# Fitting a nanobody to a DJ-1/PfpI domain

A phenylalanine juts from a helix near the end of our target, a DJ-1/PfpI domain-containing protein from Sphaerotilaceae. Around its ring lie small helical residues and a loop carrying a glutamate. Every structure and outcome here is computed with a structural model, and none has been verified by measurement.

Target: MNTPTRTVHLYLFEGFADWEAAYAVAGINTPEFQKTPGDWQVKTVAAAGANLTRSMGGLSVMPDIRLSTLFPDDSELLILPGGAGWDKGEHMEAAKKAQEFLDAGKRVAAICGATAGLARLGVLDDRQHTSNALSYLKGVEEYAGSDRYVDEPVVSDRGLLTAGGMSALDFARAIFETLDIYEPDTLEAWYQLNKTGKSAYFAKMAQAAEGR

Starting nanobody: EVQLVESGGGVVQPGGSLRLSCAASGFDLERMFMYWYRQAAGIERELIASILNWGAINYVDSVKGRFTISRDNSENTMYLQMNSLRAEDTGLYYCAKIYTLLVILFPDLIEELGVWGQGTLVTVSS

Numbering is sequential along each chain, with no antibody scheme. At the start, the binder's third loop, CDR3, gathers Tyr99, Leu101, Leu102 and Phe106 around that ring, target Phe202. Each variant is compared with the parent, the best design so far.

## 1. Tyr99Phe

Tyr99Phe in CDR3 is computed to be unfavorable. The parent's tyrosine rests against target Glu32, Phe33, Phe202, Ala206 and Glu210, and hydrogen-bonds to Glu210. Phenylalanine keeps the ring but lacks the hydroxyl, so losing that bond is a plausible cause, although the variant cannot be placed reliably on the target.

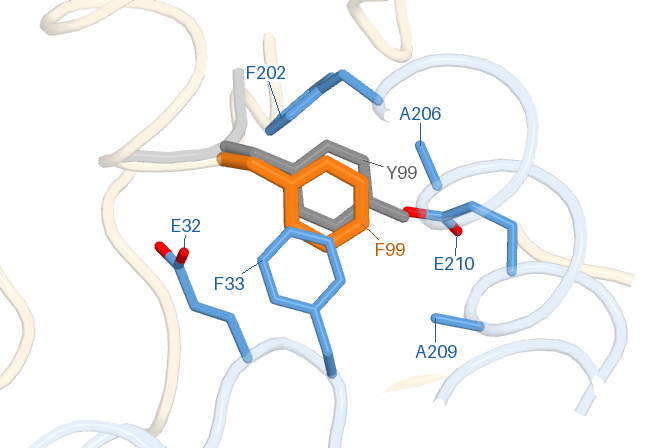
Tyr99Phe, with the old side chain gray, the new one orange, and target residues including Phe202 and Glu210 blue. The close-ups each come from a single predicted structure, whose polar contacts are dashed; the text follows the consensus of the predictions, so the two can differ.

## 2. Leu109Lys/Leu113Ile

The CDR3 pair Leu109Lys/Leu113Ile comes out behind in the prediction. In the parent, Leu109 grazes target Ser199 and Leu113 lies against Ala203. Either the added charge or the shifted branch could disturb the fit along the helix, but there is no dependable pose to inspect.

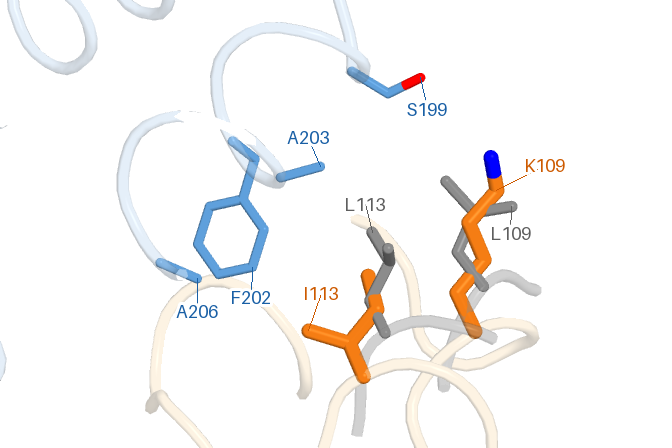
Leu109Lys/Leu113Ile beside target Ser199, Phe202, Ala203 and Ala206.

## 3. Phe33Ser

Phe33Ser in the binder's CDR1 is predicted to be helpful and is carried forward. Both side chains only brush target Glu32, but with serine present, binder Asn53 gains a hydrogen bond to that glutamate. Removing the bulky ring may give polar groups room to approach the carboxylate.

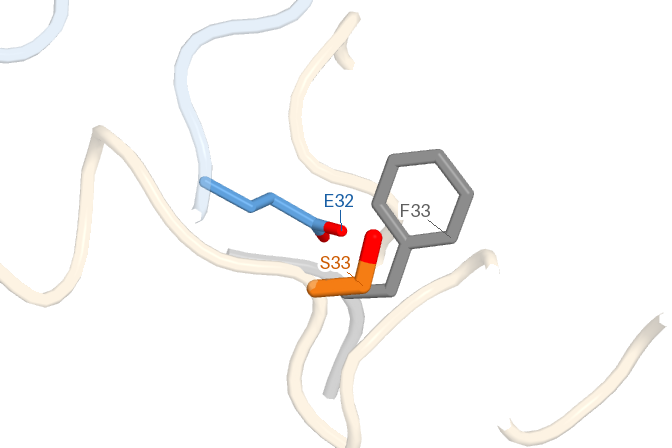
The binder's Phe33Ser swap next to target Glu32.

## 4. Asn53Tyr

With Asn53Tyr in CDR2, predicted affinity increases, making this the new parent. Asparagine's hydrogen bond to target Glu32 gives way to a ring lying across Thr30, Pro31 and Glu32. Binder Ser33 now bonds to Glu32 through both backbone and side chain, and binder Arg31 reaches target Gly38. The design seems to gain broad packing while keeping the glutamate supplied with partners.

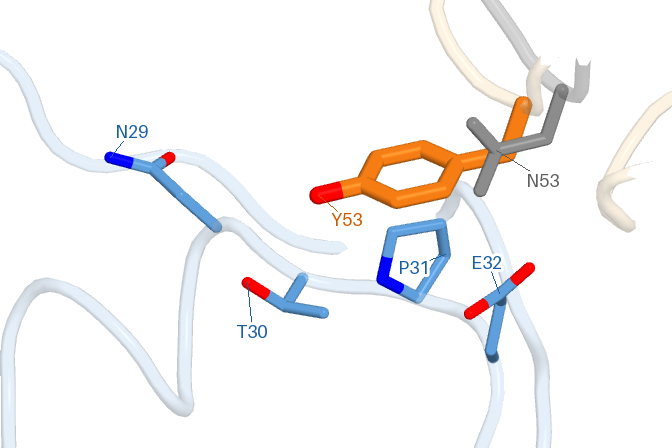
Asn53Tyr with target Asn29, Thr30, Pro31 and Glu32.

## 5. Tyr99Leu

Tyr99Leu is computed to be strongly unfavorable. The tyrosine spans the target's Glu32 loop and Phe202 helix, whereas leucine is shorter and has no hydroxyl for Glu210. No trustworthy pose emerges, but together with Tyr99Phe, the result suggests that hydrophobic bulk alone is insufficient here.

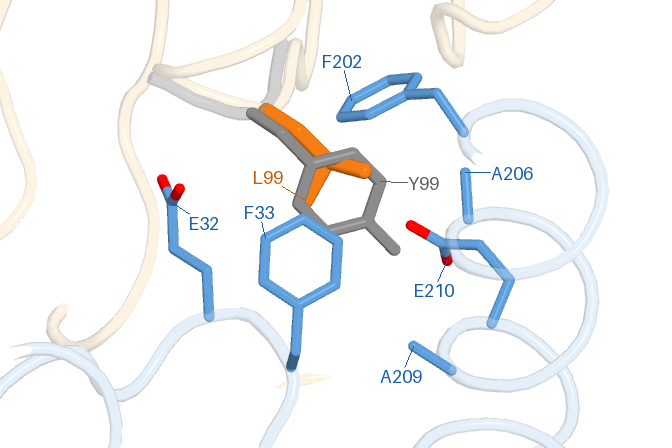
Tyr99Leu among target Glu32, Phe33, Phe202, Ala206 and Glu210.

## 6. Ser33Trp/Phe106Leu

Ser33Trp/Phe106Leu comes out far behind in the prediction. Tryptophan removes the hydroxyl that bonds to target Glu32, while leucine replaces a ring nestled against target Leu193, Ser199 and Phe202. Either could be costly, and the variant's placement is too uncertain to say more.

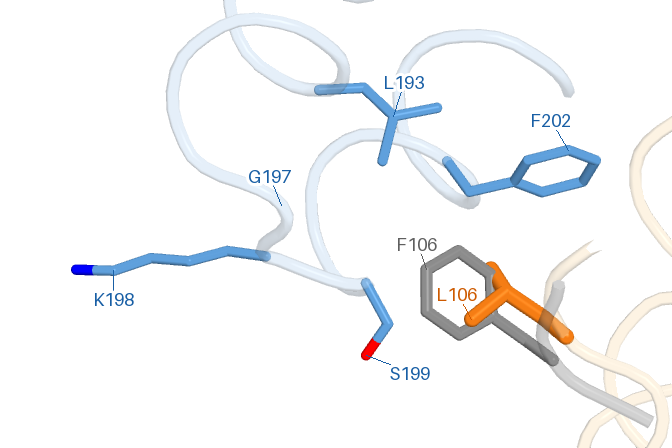
The Phe106Leu swap near target Leu193, Ser199 and Phe202.

## 7. Glu30Met/Arg31Tyr

Glu30Met/Arg31Tyr in CDR1 is computed to be favorable, and both swaps join the parent. Methionine stays against target Met1 but gives up glutamate's hydrogen bond to its backbone. Tyrosine keeps arginine's contacts with target Pro37 and Gly38 and adds Pro31. Aromatic rings often sit well on prolines, which may explain the gain, though neither swap is tested alone.

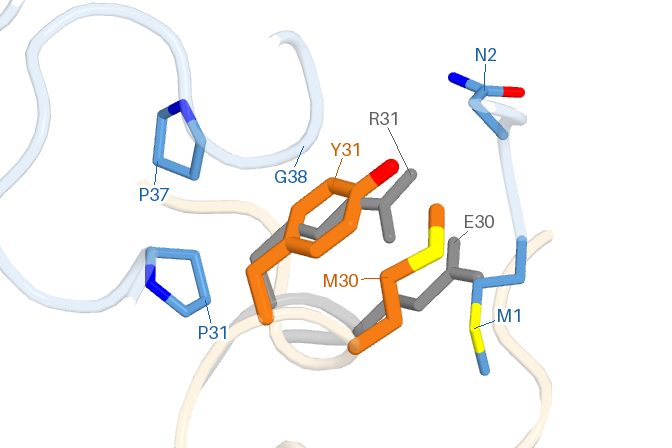
Glu30Met/Arg31Tyr with target Met1, Pro31, Pro37 and Gly38.

## 8. Phe106Thr

Predicted affinity decreases sharply with Phe106Thr. Where phenylalanine covers target Leu193, Ser199 and Phe202, the small, polar threonine merely skims Ser199. Binder Leu105 moves onto Phe202, but Tyr99 loses that ring and framework Val2 loses target Glu210. The large side chain therefore seems to help seat the wider interface.

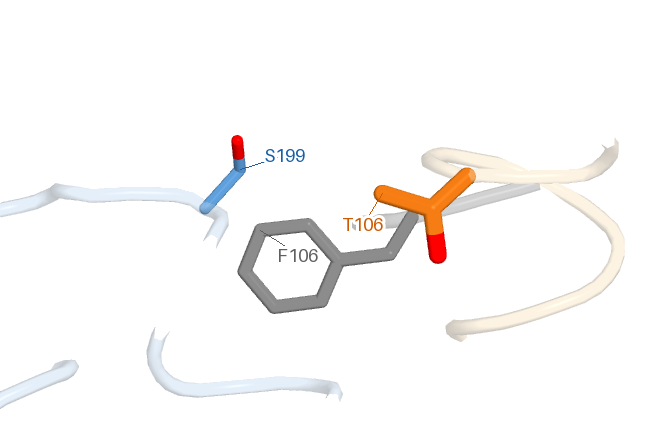
Phe106Thr near target Ser199, with the old binder overlaid on the new pose.

## 9. Leu102Val

Leu102Val in CDR3 is predicted to be very harmful. Valine still meets target Phe202, yet binder Tyr99 parts from Phe202, Phe106 from target Leu193, and Val2 from target Glu210. Perhaps the shorter side chain reaches the ring only by pulling its neighbors out of position.

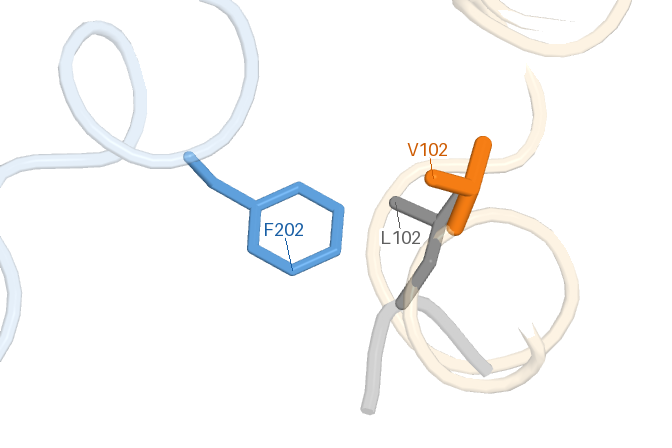
Leu102Val beside target Phe202.

## 10. Leu102Met

Leu102Met comes out behind in the prediction. Contact with target Phe202 persists, while binder Val2 again loses target Glu210. The penalty is milder than valine's, suggesting that flexible methionine supplies the reach but not leucine's branched shape.

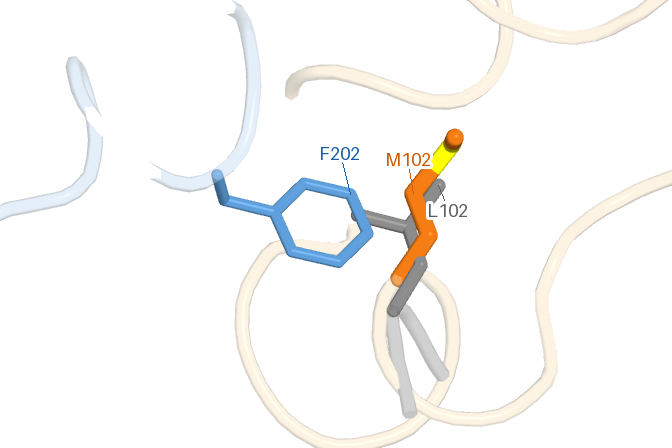
Leu102Met beside target Phe202.

## 11. Leu101Ile

Next door, Leu101Ile is computed to be unfavorable. Both isomers lean on target Phe202, and binder Leu113 even gains a contact with that ring. The contacts do not explain the decline.

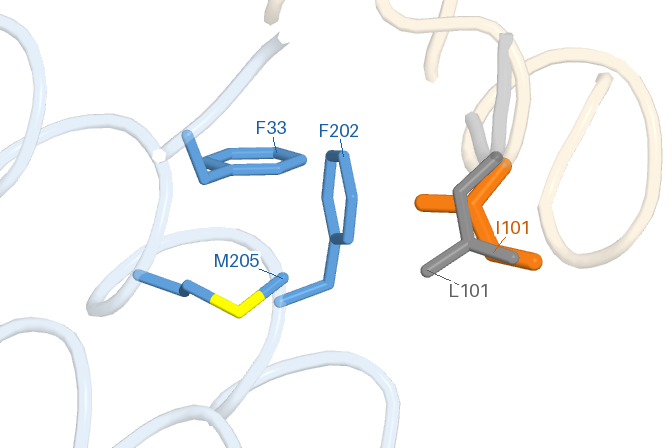
Leu101Ile with target Phe33, Phe202 and Met205.

## 12. Tyr53Lys/Leu109Thr

With Tyr53Lys/Leu109Thr, predicted affinity decreases steeply. The parent's Tyr53 covers target Thr30, Pro31 and Glu32, while Leu109 hardly reaches Ser199. That makes the lost ring the likelier culprit, but the swaps come together and yield no reliable complex.

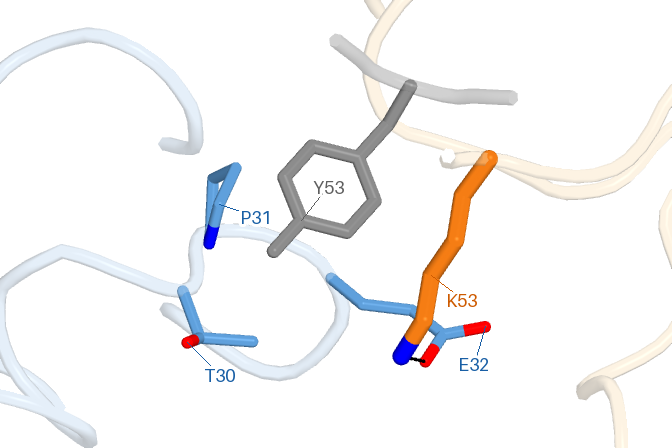
The Tyr53Lys swap by target Thr30, Pro31 and Glu32.

## 13. Tyr53Val

Tyr53Val is predicted to be harmful. Valine retains the packing against target Pro31 and Glu32 but loses Thr30. This stretch of loop appears to suit a broad, flat side chain better than a compact one.

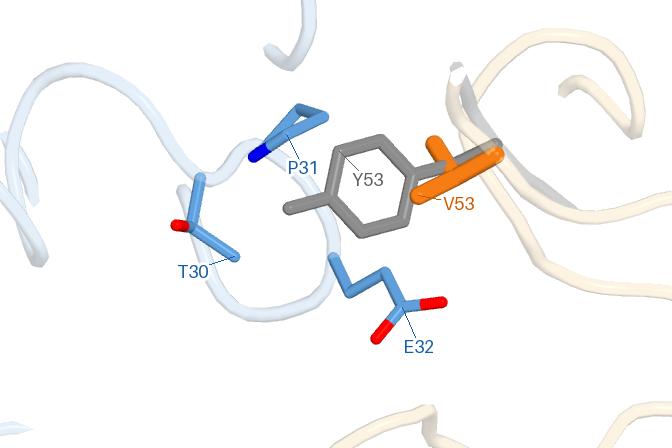
Tyr53Val by target Thr30, Pro31 and Glu32.

## 14. Val115His

Val115His in CDR3 comes out about level in the prediction, so the parent keeps valine. A glancing contact with target Glu210 becomes a hydrogen bond. That glutamate already pairs with binder Lys97 and Tyr99, so another partner may add little.

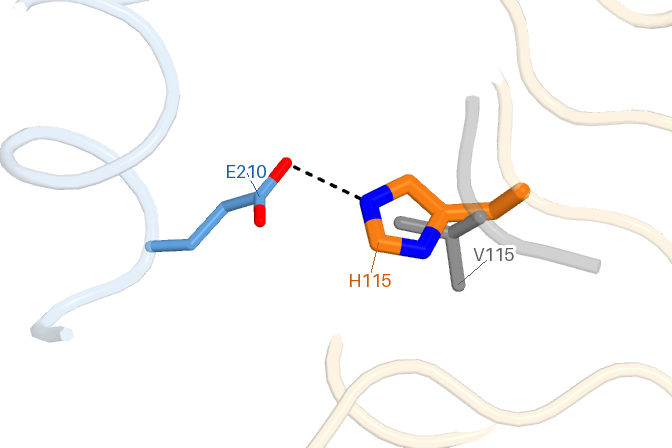
Val115His next to target Glu210.

## 15. Thr100Glu

Thr100Glu in CDR3 is predicted to be harmless, but brings no gain and is not kept. The side-chain hydrogen bond to target Glu32 disappears, the backbone bond survives, and binder Leu101 picks up target Phe33. Those contacts may offset the lost bond and the cost of bringing like charges near each other.

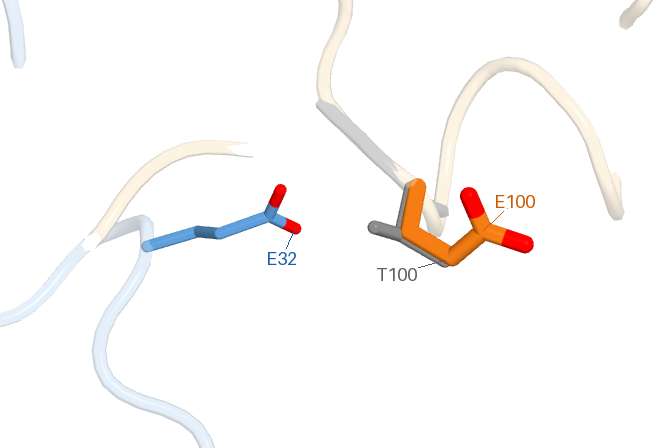
Thr100Glu next to target Glu32.

## 16. Met30Val

Met30Val leaves predicted affinity essentially unchanged, and methionine stays. Either residue lies against target Met1, and with valine, binder Tyr31 adds a hydrogen bond to the backbone of target Asn2. Side-chain length seems to matter little here.

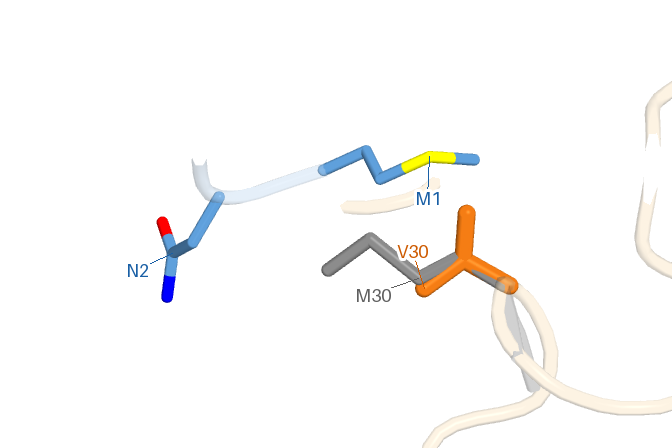
Met30Val with target Met1 and Asn2.

## The resulting design

The best design overall is variant 7, which carries Glu30Met/Arg31Tyr/Phe33Ser/Asn53Tyr. It comes out far ahead of the start in the prediction, and its interface is modelled with confidence.

Final nanobody: EVQLVESGGGVVQPGGSLRLSCAASGFDLMYMSMYWYRQAAGIERELIASILYWGAINYVDSVKGRFTISRDNSENTMYLQMNSLRAEDTGLYYCAKIYTLLVILFPDLIEELGVWGQGTLVTVSS

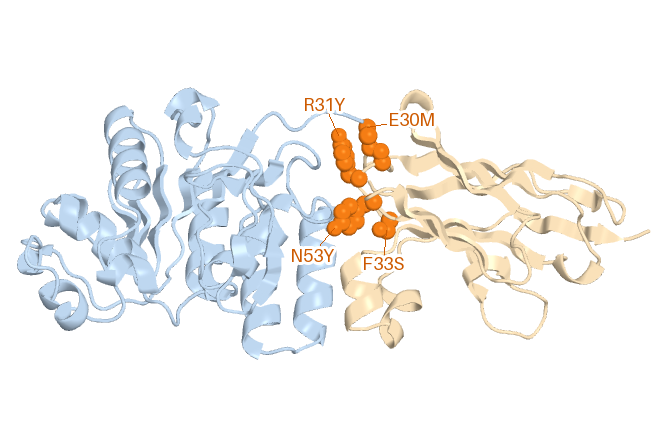
The whole final complex, with the target pale blue, the binder pale orange, and side chains that differ from the start as orange spheres.

## What this target wants

Around target Phe202, the predictions favor a closely fitted hydrophobic cluster: leucines at binder positions 101 and 102, phenylalanine at 106 and tyrosine at 99. That tyrosine also hydrogen-bonds to target Glu210, which forms a salt bridge with binder Lys97.

Along the target's Glu32 loop, they favor a small, polar serine at binder position 33 and a broad tyrosine at 53, with the backbone at 100 bonding to the glutamate. Binder Met30 and Tyr31 are favored as a pair, against the target's first residue and nearby prolines. Binder positions 30, 100 and 115 each tolerate the single swap tried.

The predictions argue against removing the hydroxyl at 99, shrinking the rings at 53 or 106, or crowding position 33. Near target Phe202, even conservative replacements for leucine are disfavored, so shape appears to count as much as hydrophobicity.